# Mutational analysis of a minibinder against a putative bacterial enzyme

Target sequence: MNMSANLNPRPVSVSFVEMDEIVQPSDLNINGSIFGGYLMSLMDKAGGISAFKHCGVNVVTVSVDQLVFKNPAPAGTVLSVKASVNRAFHTSMEVGILVTGLKPGESKETKLCSAYITYVAIGADGRPIPVPPSLPETPEQIRRFREAEVRRSARLALAERLAAQQ

Starting binder sequence: DLKNVTKDELFNKVKDKDLDFVLDLVEEFKDDKEIQEVLIELTKMIITNDDDKEKIKELAKKFEELLKKLRQ

Every structure and effect reported here rests on computational prediction, not measurement.

## 1. Positions 20 and 47

Mutating the binder's aspartate 20 to tyrosine and isoleucine 47 to arginine is predicted to make the complex form less readily. Asp20 only grazes the target's Arg146, whereas Ile47, in helix 3, rests against its Leu135, Pro136 and Phe145. No reliable binding mode emerges, possibly because a charge suits this nonpolar patch poorly. The starting sequence remains the template, the best design so far.

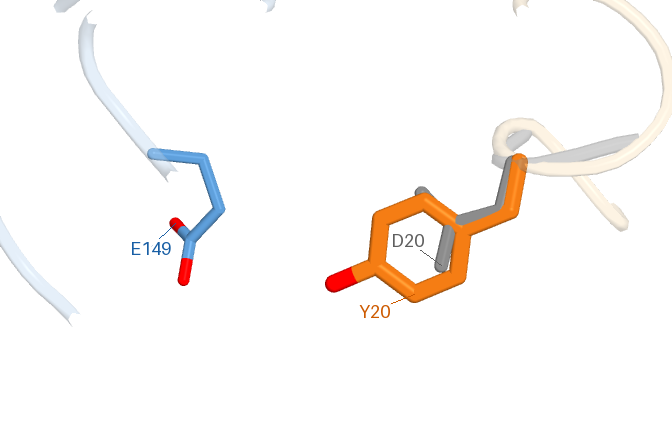
Aspartate 20 to tyrosine on the earlier pose, with the old side chain gray, the new one orange and target Glu149 blue. These views use one predicted model apiece and draw its polar contacts as dashes; some don't hold up in repeat predictions, and the text doesn't count them.

## 2. Position 47

Compared with the template, the isoleucine 47 to tyrosine variant is predicted to be the weaker binder. The model cannot place it confidently, suggesting that the target's Leu135, Pro136 and Phe145 accommodate isoleucine better than a large, hydroxyl-bearing ring.

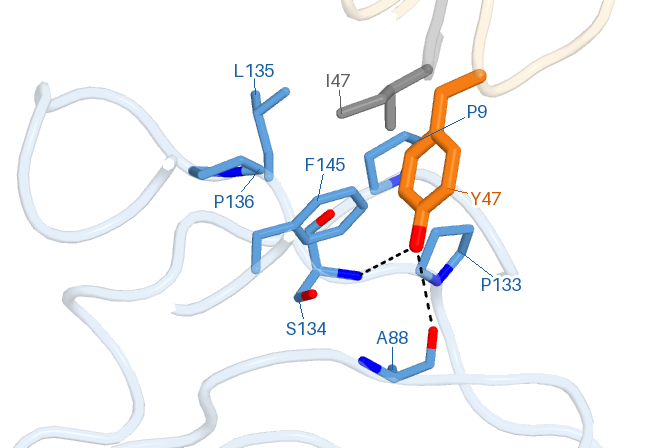
Isoleucine 47 to tyrosine, with target Leu135, Pro136 and Phe145.

## 3. Positions 23 and 26

With leucine 23 to tyrosine and valine 26 to tryptophan, the binder's predicted hold is weaker. Both original helix 2 residues contact the target's Ile142, and Leu23 also meets its Phe145 and Arg146. Two added rings may crowd this surface, but the pose is too uncertain to tell.

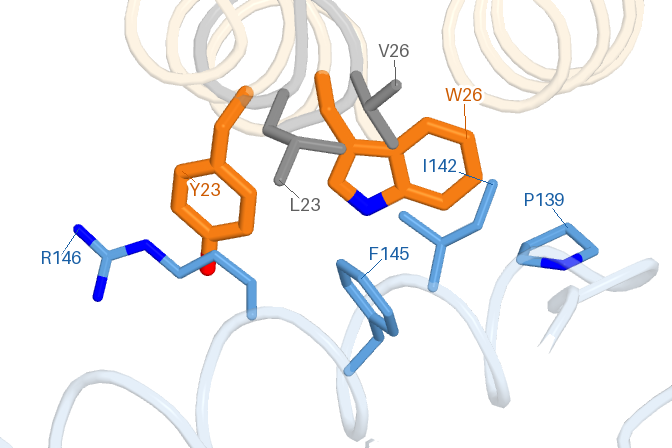
Leucine 23 to tyrosine and valine 26 to tryptophan, with target Ile142, Phe145 and Arg146.

## 4. Positions 36 and 44

Glutamine 36 to leucine with lysine 44 to leucine makes the binder stick less tightly in the model. Gln36 merely brushes the target's Pro139, while Lys44 lies against its Leu135 and forms a salt bridge with its Glu137. Leucine cannot supply that charge, which may contribute to the lack of a dependable pose.

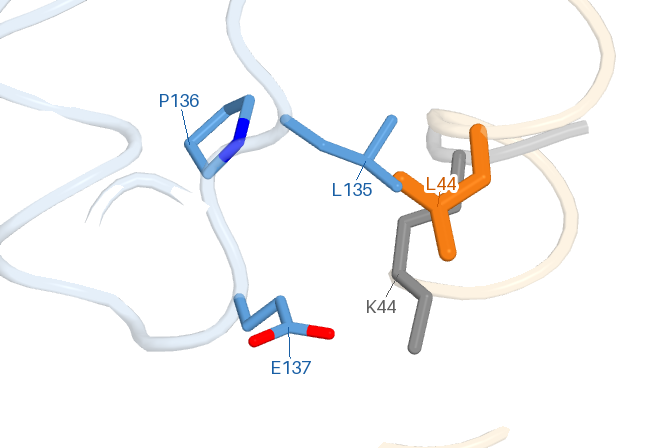
Lysine 44 to leucine, with target Leu135, Pro136 and Glu137.

## 5. Positions 24 and 27

Under aspartate 24 to glutamate and glutamate 27 to methionine, the predicted interface becomes neither appreciably stronger nor weaker. Glu24 preserves the salt bridge to the target's Arg146. Position 27, previously just skimming that arginine, now contacts the target's Arg143 without evident benefit. Neither mutation is retained.

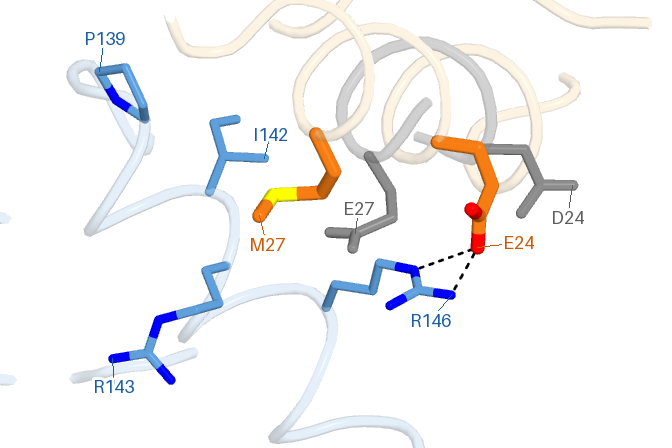
Aspartate 24 to glutamate and glutamate 27 to methionine, with target Arg143 and Arg146.

## 6. Positions 36 and 47

Glutamine 36 to methionine with isoleucine 47 to threonine ranks below the template in predicted binding. The binder's placement becomes uncertain. Since Gln36 makes little contact, the likelier cause is threonine, which offers less nonpolar surface to the target's Leu135, Pro136 and Phe145.

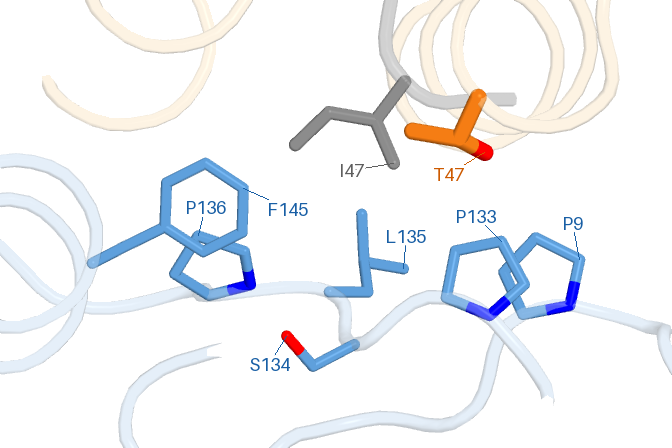
Isoleucine 47 to threonine, with target Leu135, Pro136 and Phe145.

## 7. Positions 19 and 24

After leucine 19 to glutamate and aspartate 24 to glutamate, the complex is expected to form about as readily. Glu19 keeps leucine's contact with the target's Phe145 and adds a salt bridge to its Arg87. Glu24 still touches the target's Arg146 but loses its salt bridge. Gain and loss may cancel, and the template stands.

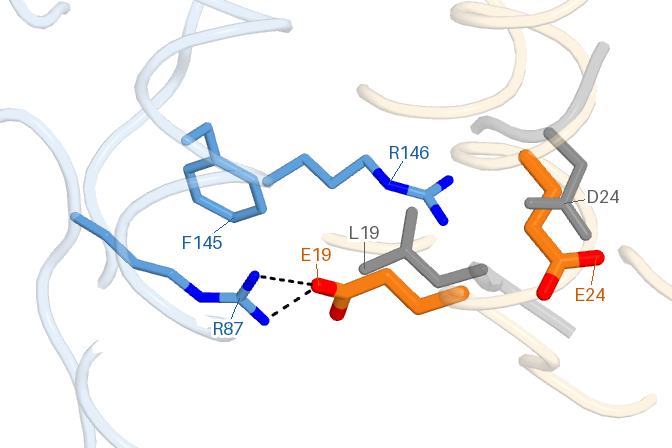
Leucine 19 to glutamate and aspartate 24 to glutamate, with target Arg87, Phe145 and Arg146.

## 8. Positions 19 and 24

Against the template, the leucine 19 to arginine and aspartate 24 to glutamate variant is predicted to bind more weakly. It has no trustworthy pose. Glu24 is tolerated in designs 5 and 7, which implicates Arg19, perhaps through repulsion by the target's Arg87.

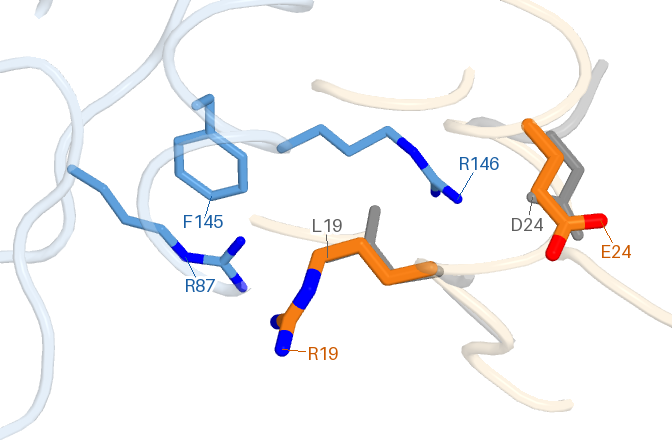
Leucine 19 to arginine and aspartate 24 to glutamate, with target Arg87, Phe145 and Arg146.

## 9. Positions 19 and 44

In the leucine 19 to tyrosine and lysine 44 to arginine variant, the modelled hold is weaker. Arginine conserves the charge that pairs with the target's Glu137, but both replacements are bulkier, and tyrosine may fit poorly beside its Phe145. Without a settled pose, the cause remains open.

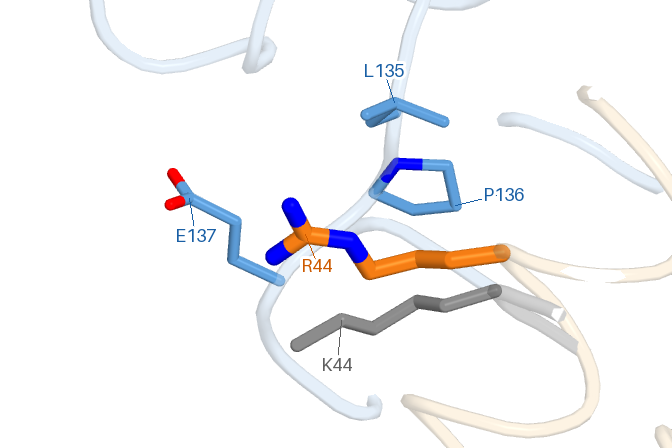
Lysine 44 to arginine, with target Leu135, Pro136 and Glu137.

## 10. Positions 23 and 40

Leucine 23 to phenylalanine with isoleucine 40 to lysine is predicted to make the binder stick less tightly. In the template, Ile40 covers the target's Glu137, Thr138, Pro139 and Ile142, the last shared with Leu23. Altering both of these well-packed residues leaves no convincing binding mode.

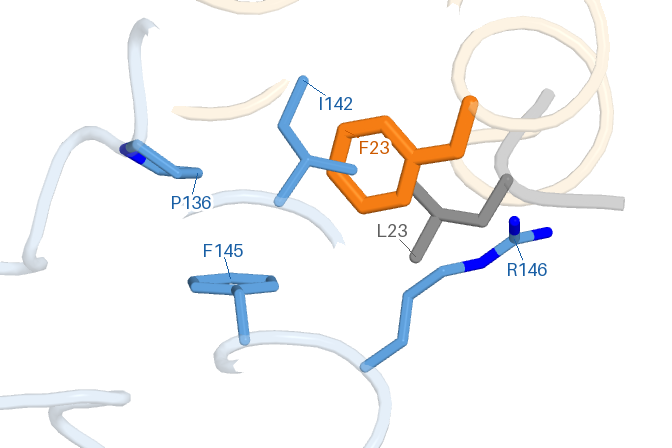
Leucine 23 to phenylalanine, with target Pro136, Ile142, Phe145 and Arg146.

## 11. Position 23

Under leucine 23 to phenylalanine alone, the predicted interface becomes much stronger. Phe23 meets the same target residues, Ile142, Phe145 and Arg146, and its broad ring plausibly covers them better. The gain survives the loss of a backbone hydrogen bond to Arg146 and of binder Thr43's contact with Ile142. This design becomes the template, and it implicates Lys40 in design 10's decline.

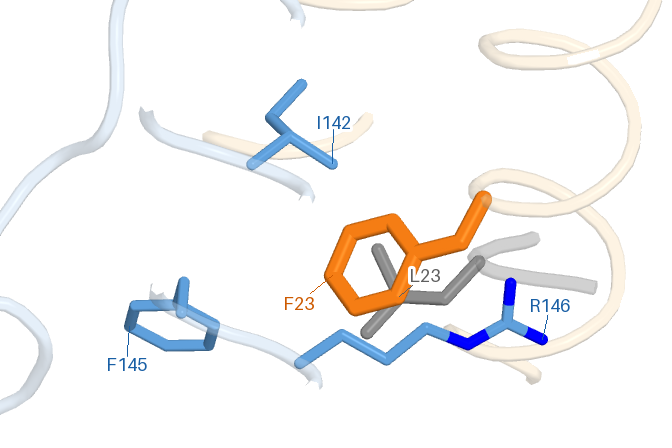
Leucine 23 to phenylalanine, with target Ile142, Phe145 and Arg146.

## 12. Positions 27 and 36

Glutamate 27 to isoleucine with glutamine 36 to histidine surpasses the template in predicted binding. Glu27 has no persistent contact, whereas Ile27 lies against the target's nonpolar Pro139 and Ile142. Position 36 leaves Pro139 for the target's Glu137, where histidine hydrogen-bonds to the backbone.

The pose also shifts. The binder's Phe23, Lys30 and Thr43 gain contacts with the target's Pro136, Pro139 and Leu135, respectively, while its Ile40 leaves Thr138 and its Lys44 loses Glu137, salt bridge included. Both mutations pass into the template.

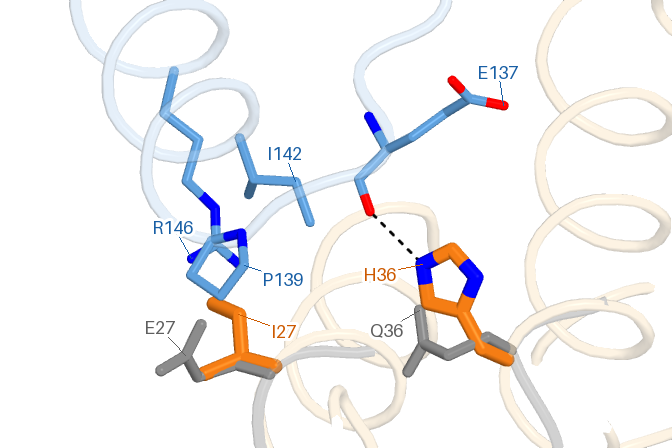
Glutamate 27 to isoleucine and glutamine 36 to histidine, the old binder overlaid on the new pose, with target Glu137, Pro139 and Ile142.

## 13. Positions 30 and 40

With lysine 30 to valine and isoleucine 40 to phenylalanine, the complex is expected to form far less readily. Val30 keeps the contact with the target's Pro139. Phe40 retains the target's Glu137 and reaches its Leu135, which binder Thr43 loses, so the ring may disturb neighboring packing.

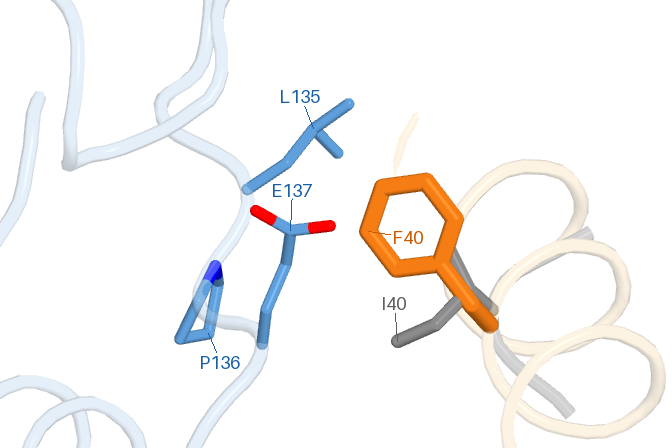
Isoleucine 40 to phenylalanine, with target Leu135, Pro136 and Glu137.

## 14. Position 40

Relative to the template, the isoleucine 40 to valine variant is predicted to be a much weaker binder. Both side chains touch the target's Glu137, so the contacts do not explain the drop. Valine, one carbon smaller, may fill the space less completely.

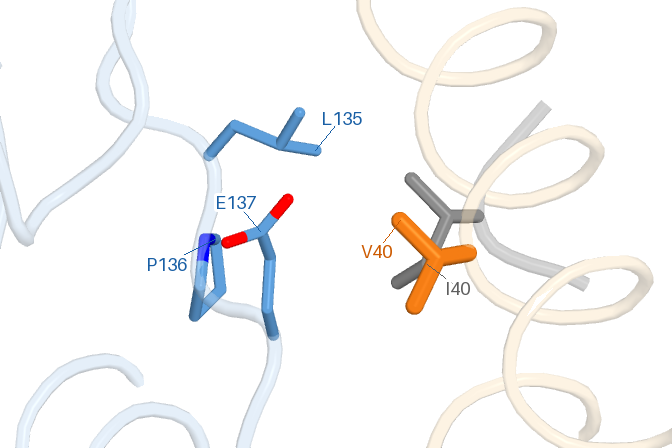
Isoleucine 40 to valine, with target Leu135, Pro136 and Glu137.

## 15. Positions 23 and 47

In the phenylalanine 23 to glutamate and isoleucine 47 to arginine variant, the computed hold is far weaker. Phe23 spans the target's Pro136, Ile142, Phe145 and Arg146, and Ile47 now rests on its Pro133. No credible pose remains, probably because charged groups replace nonpolar packing at both sites.

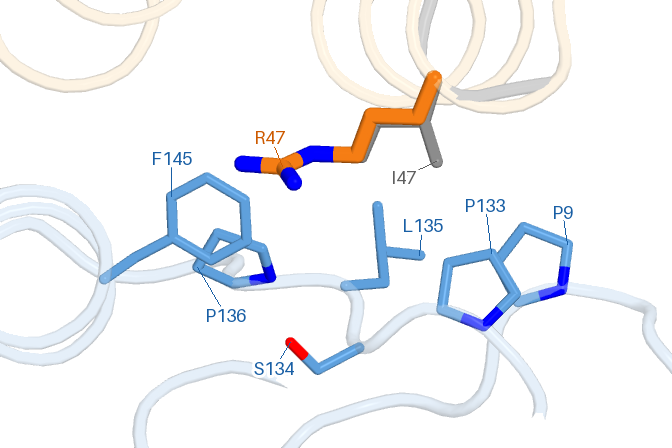
Isoleucine 47 to arginine on the earlier pose, with target Pro133, Leu135 and Phe145.

## 16. Positions 30 and 48

Lysine 30 to asparagine with threonine 48 to serine makes the binder stick more tightly in the model. Asn30, in a loop, still touches the target's Pro139, and Ser48 its Pro9. The binder's Lys44 and Ile47 now also reach Pro9, suggesting that smaller side chains permit a closer approach. Neither mutation can be credited alone, and both enter the template.

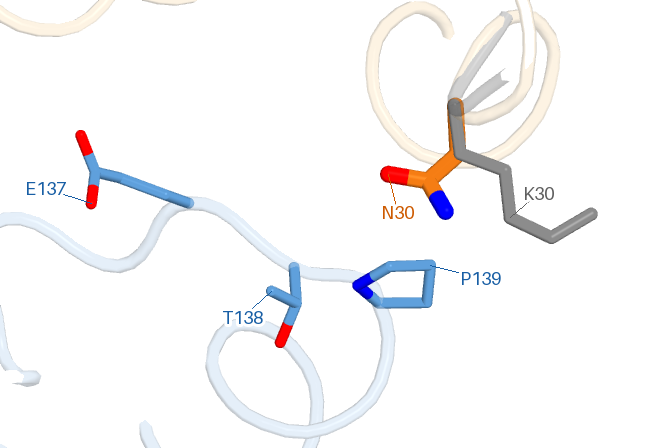
Lysine 30 to asparagine, with target Glu137, Thr138 and Pro139.

## 17. Positions 44 and 47

Under lysine 44 to methionine and isoleucine 47 to phenylalanine, the predicted interface becomes weaker. Phe47 adds the target's Pro136 and Phe145 to isoleucine's partners, Pro9, Pro133 and Leu135. However, Met44 keeps only Leu135, and both it and binder Ser48 lose Pro9. The ring may hold this end of the helix away.

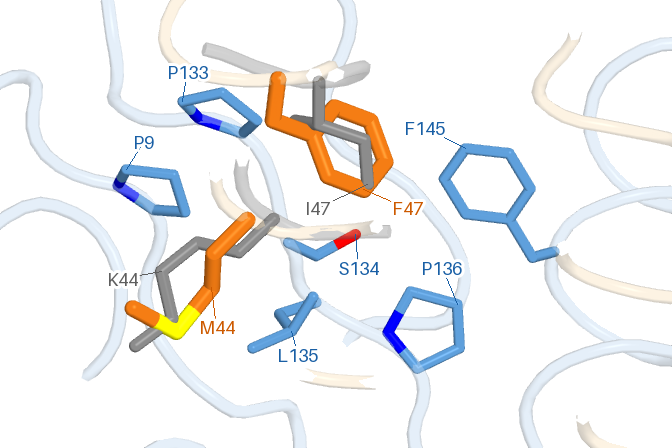
Lysine 44 to methionine and isoleucine 47 to phenylalanine, with target Pro9, Leu135 and Phe145.

## 18. Position 27

Reverting isoleucine 27 to glutamate ranks below the template in predicted binding. Glu27 keeps the target's Pro139 and forms a salt bridge with its Arg146, but gives up its Ile142. Nonpolar packing appears to be worth more here than the added ion pair.

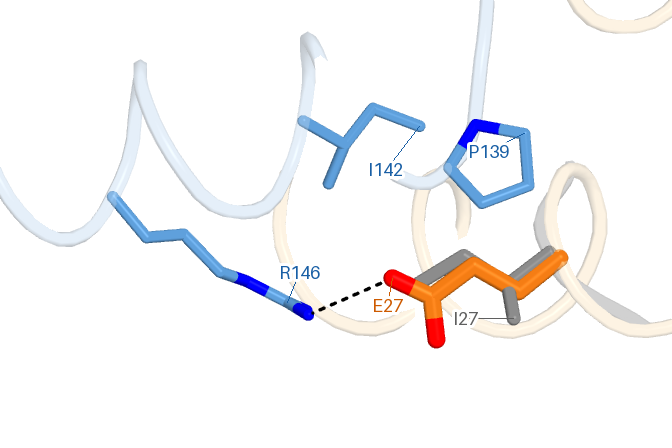
Isoleucine 27 to glutamate, with target Pro139, Ile142 and Arg146.

## What the target asks of a binder

Design 16 is the best overall, with a confidently modelled interface and far better predicted binding than the start. It carries Phe23, Ile27, Asn30, His36 and Ser48.

Final binder sequence: DLKNVTKDELFNKVKDKDLDFVFDLVIEFNDDKEIHEVLIELTKMIISNDDDKEKIKELAKKFEELLKKLRQ

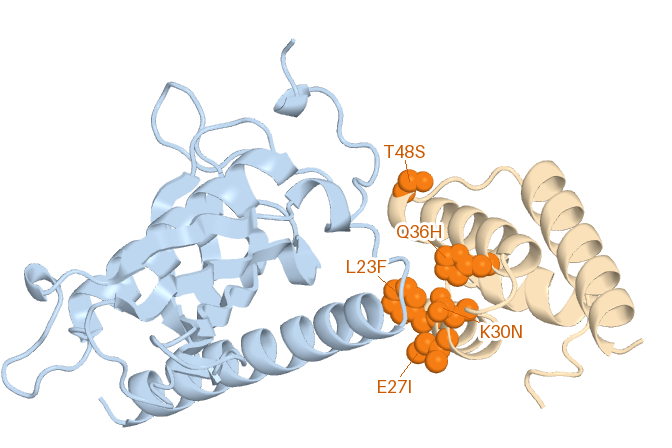
The final complex, with the target pale blue, the binder pale orange and the mutated side chains as orange spheres.

On binder helix 2, the predictions favor nonpolar coverage of the target's Pro136, Pro139, Ile142 and Phe145, chiefly by phenylalanine at 23 and isoleucine at 27, flanked by Leu19 and Val26. The binder's Asp20 and Asp24 complement the target's Arg146.

On helix 3, they favor isoleucine at 40, against the target's Glu137, and at 47, against its Pro9, Pro133 and Leu135, with Lys44 retained. The binder's backbone-binding His36 and small polar Asn30 and Ser48 are also favored, although each is tested only as part of a pair.

The predictions discourage resizing Ile40 or Ile47, placing arginine at 19 near the target's Arg87, and trading nonpolar packing for charge at 23, 27, 40 or 47. Several of these cautions rest on double mutations, so the individual contributions remain uncertain.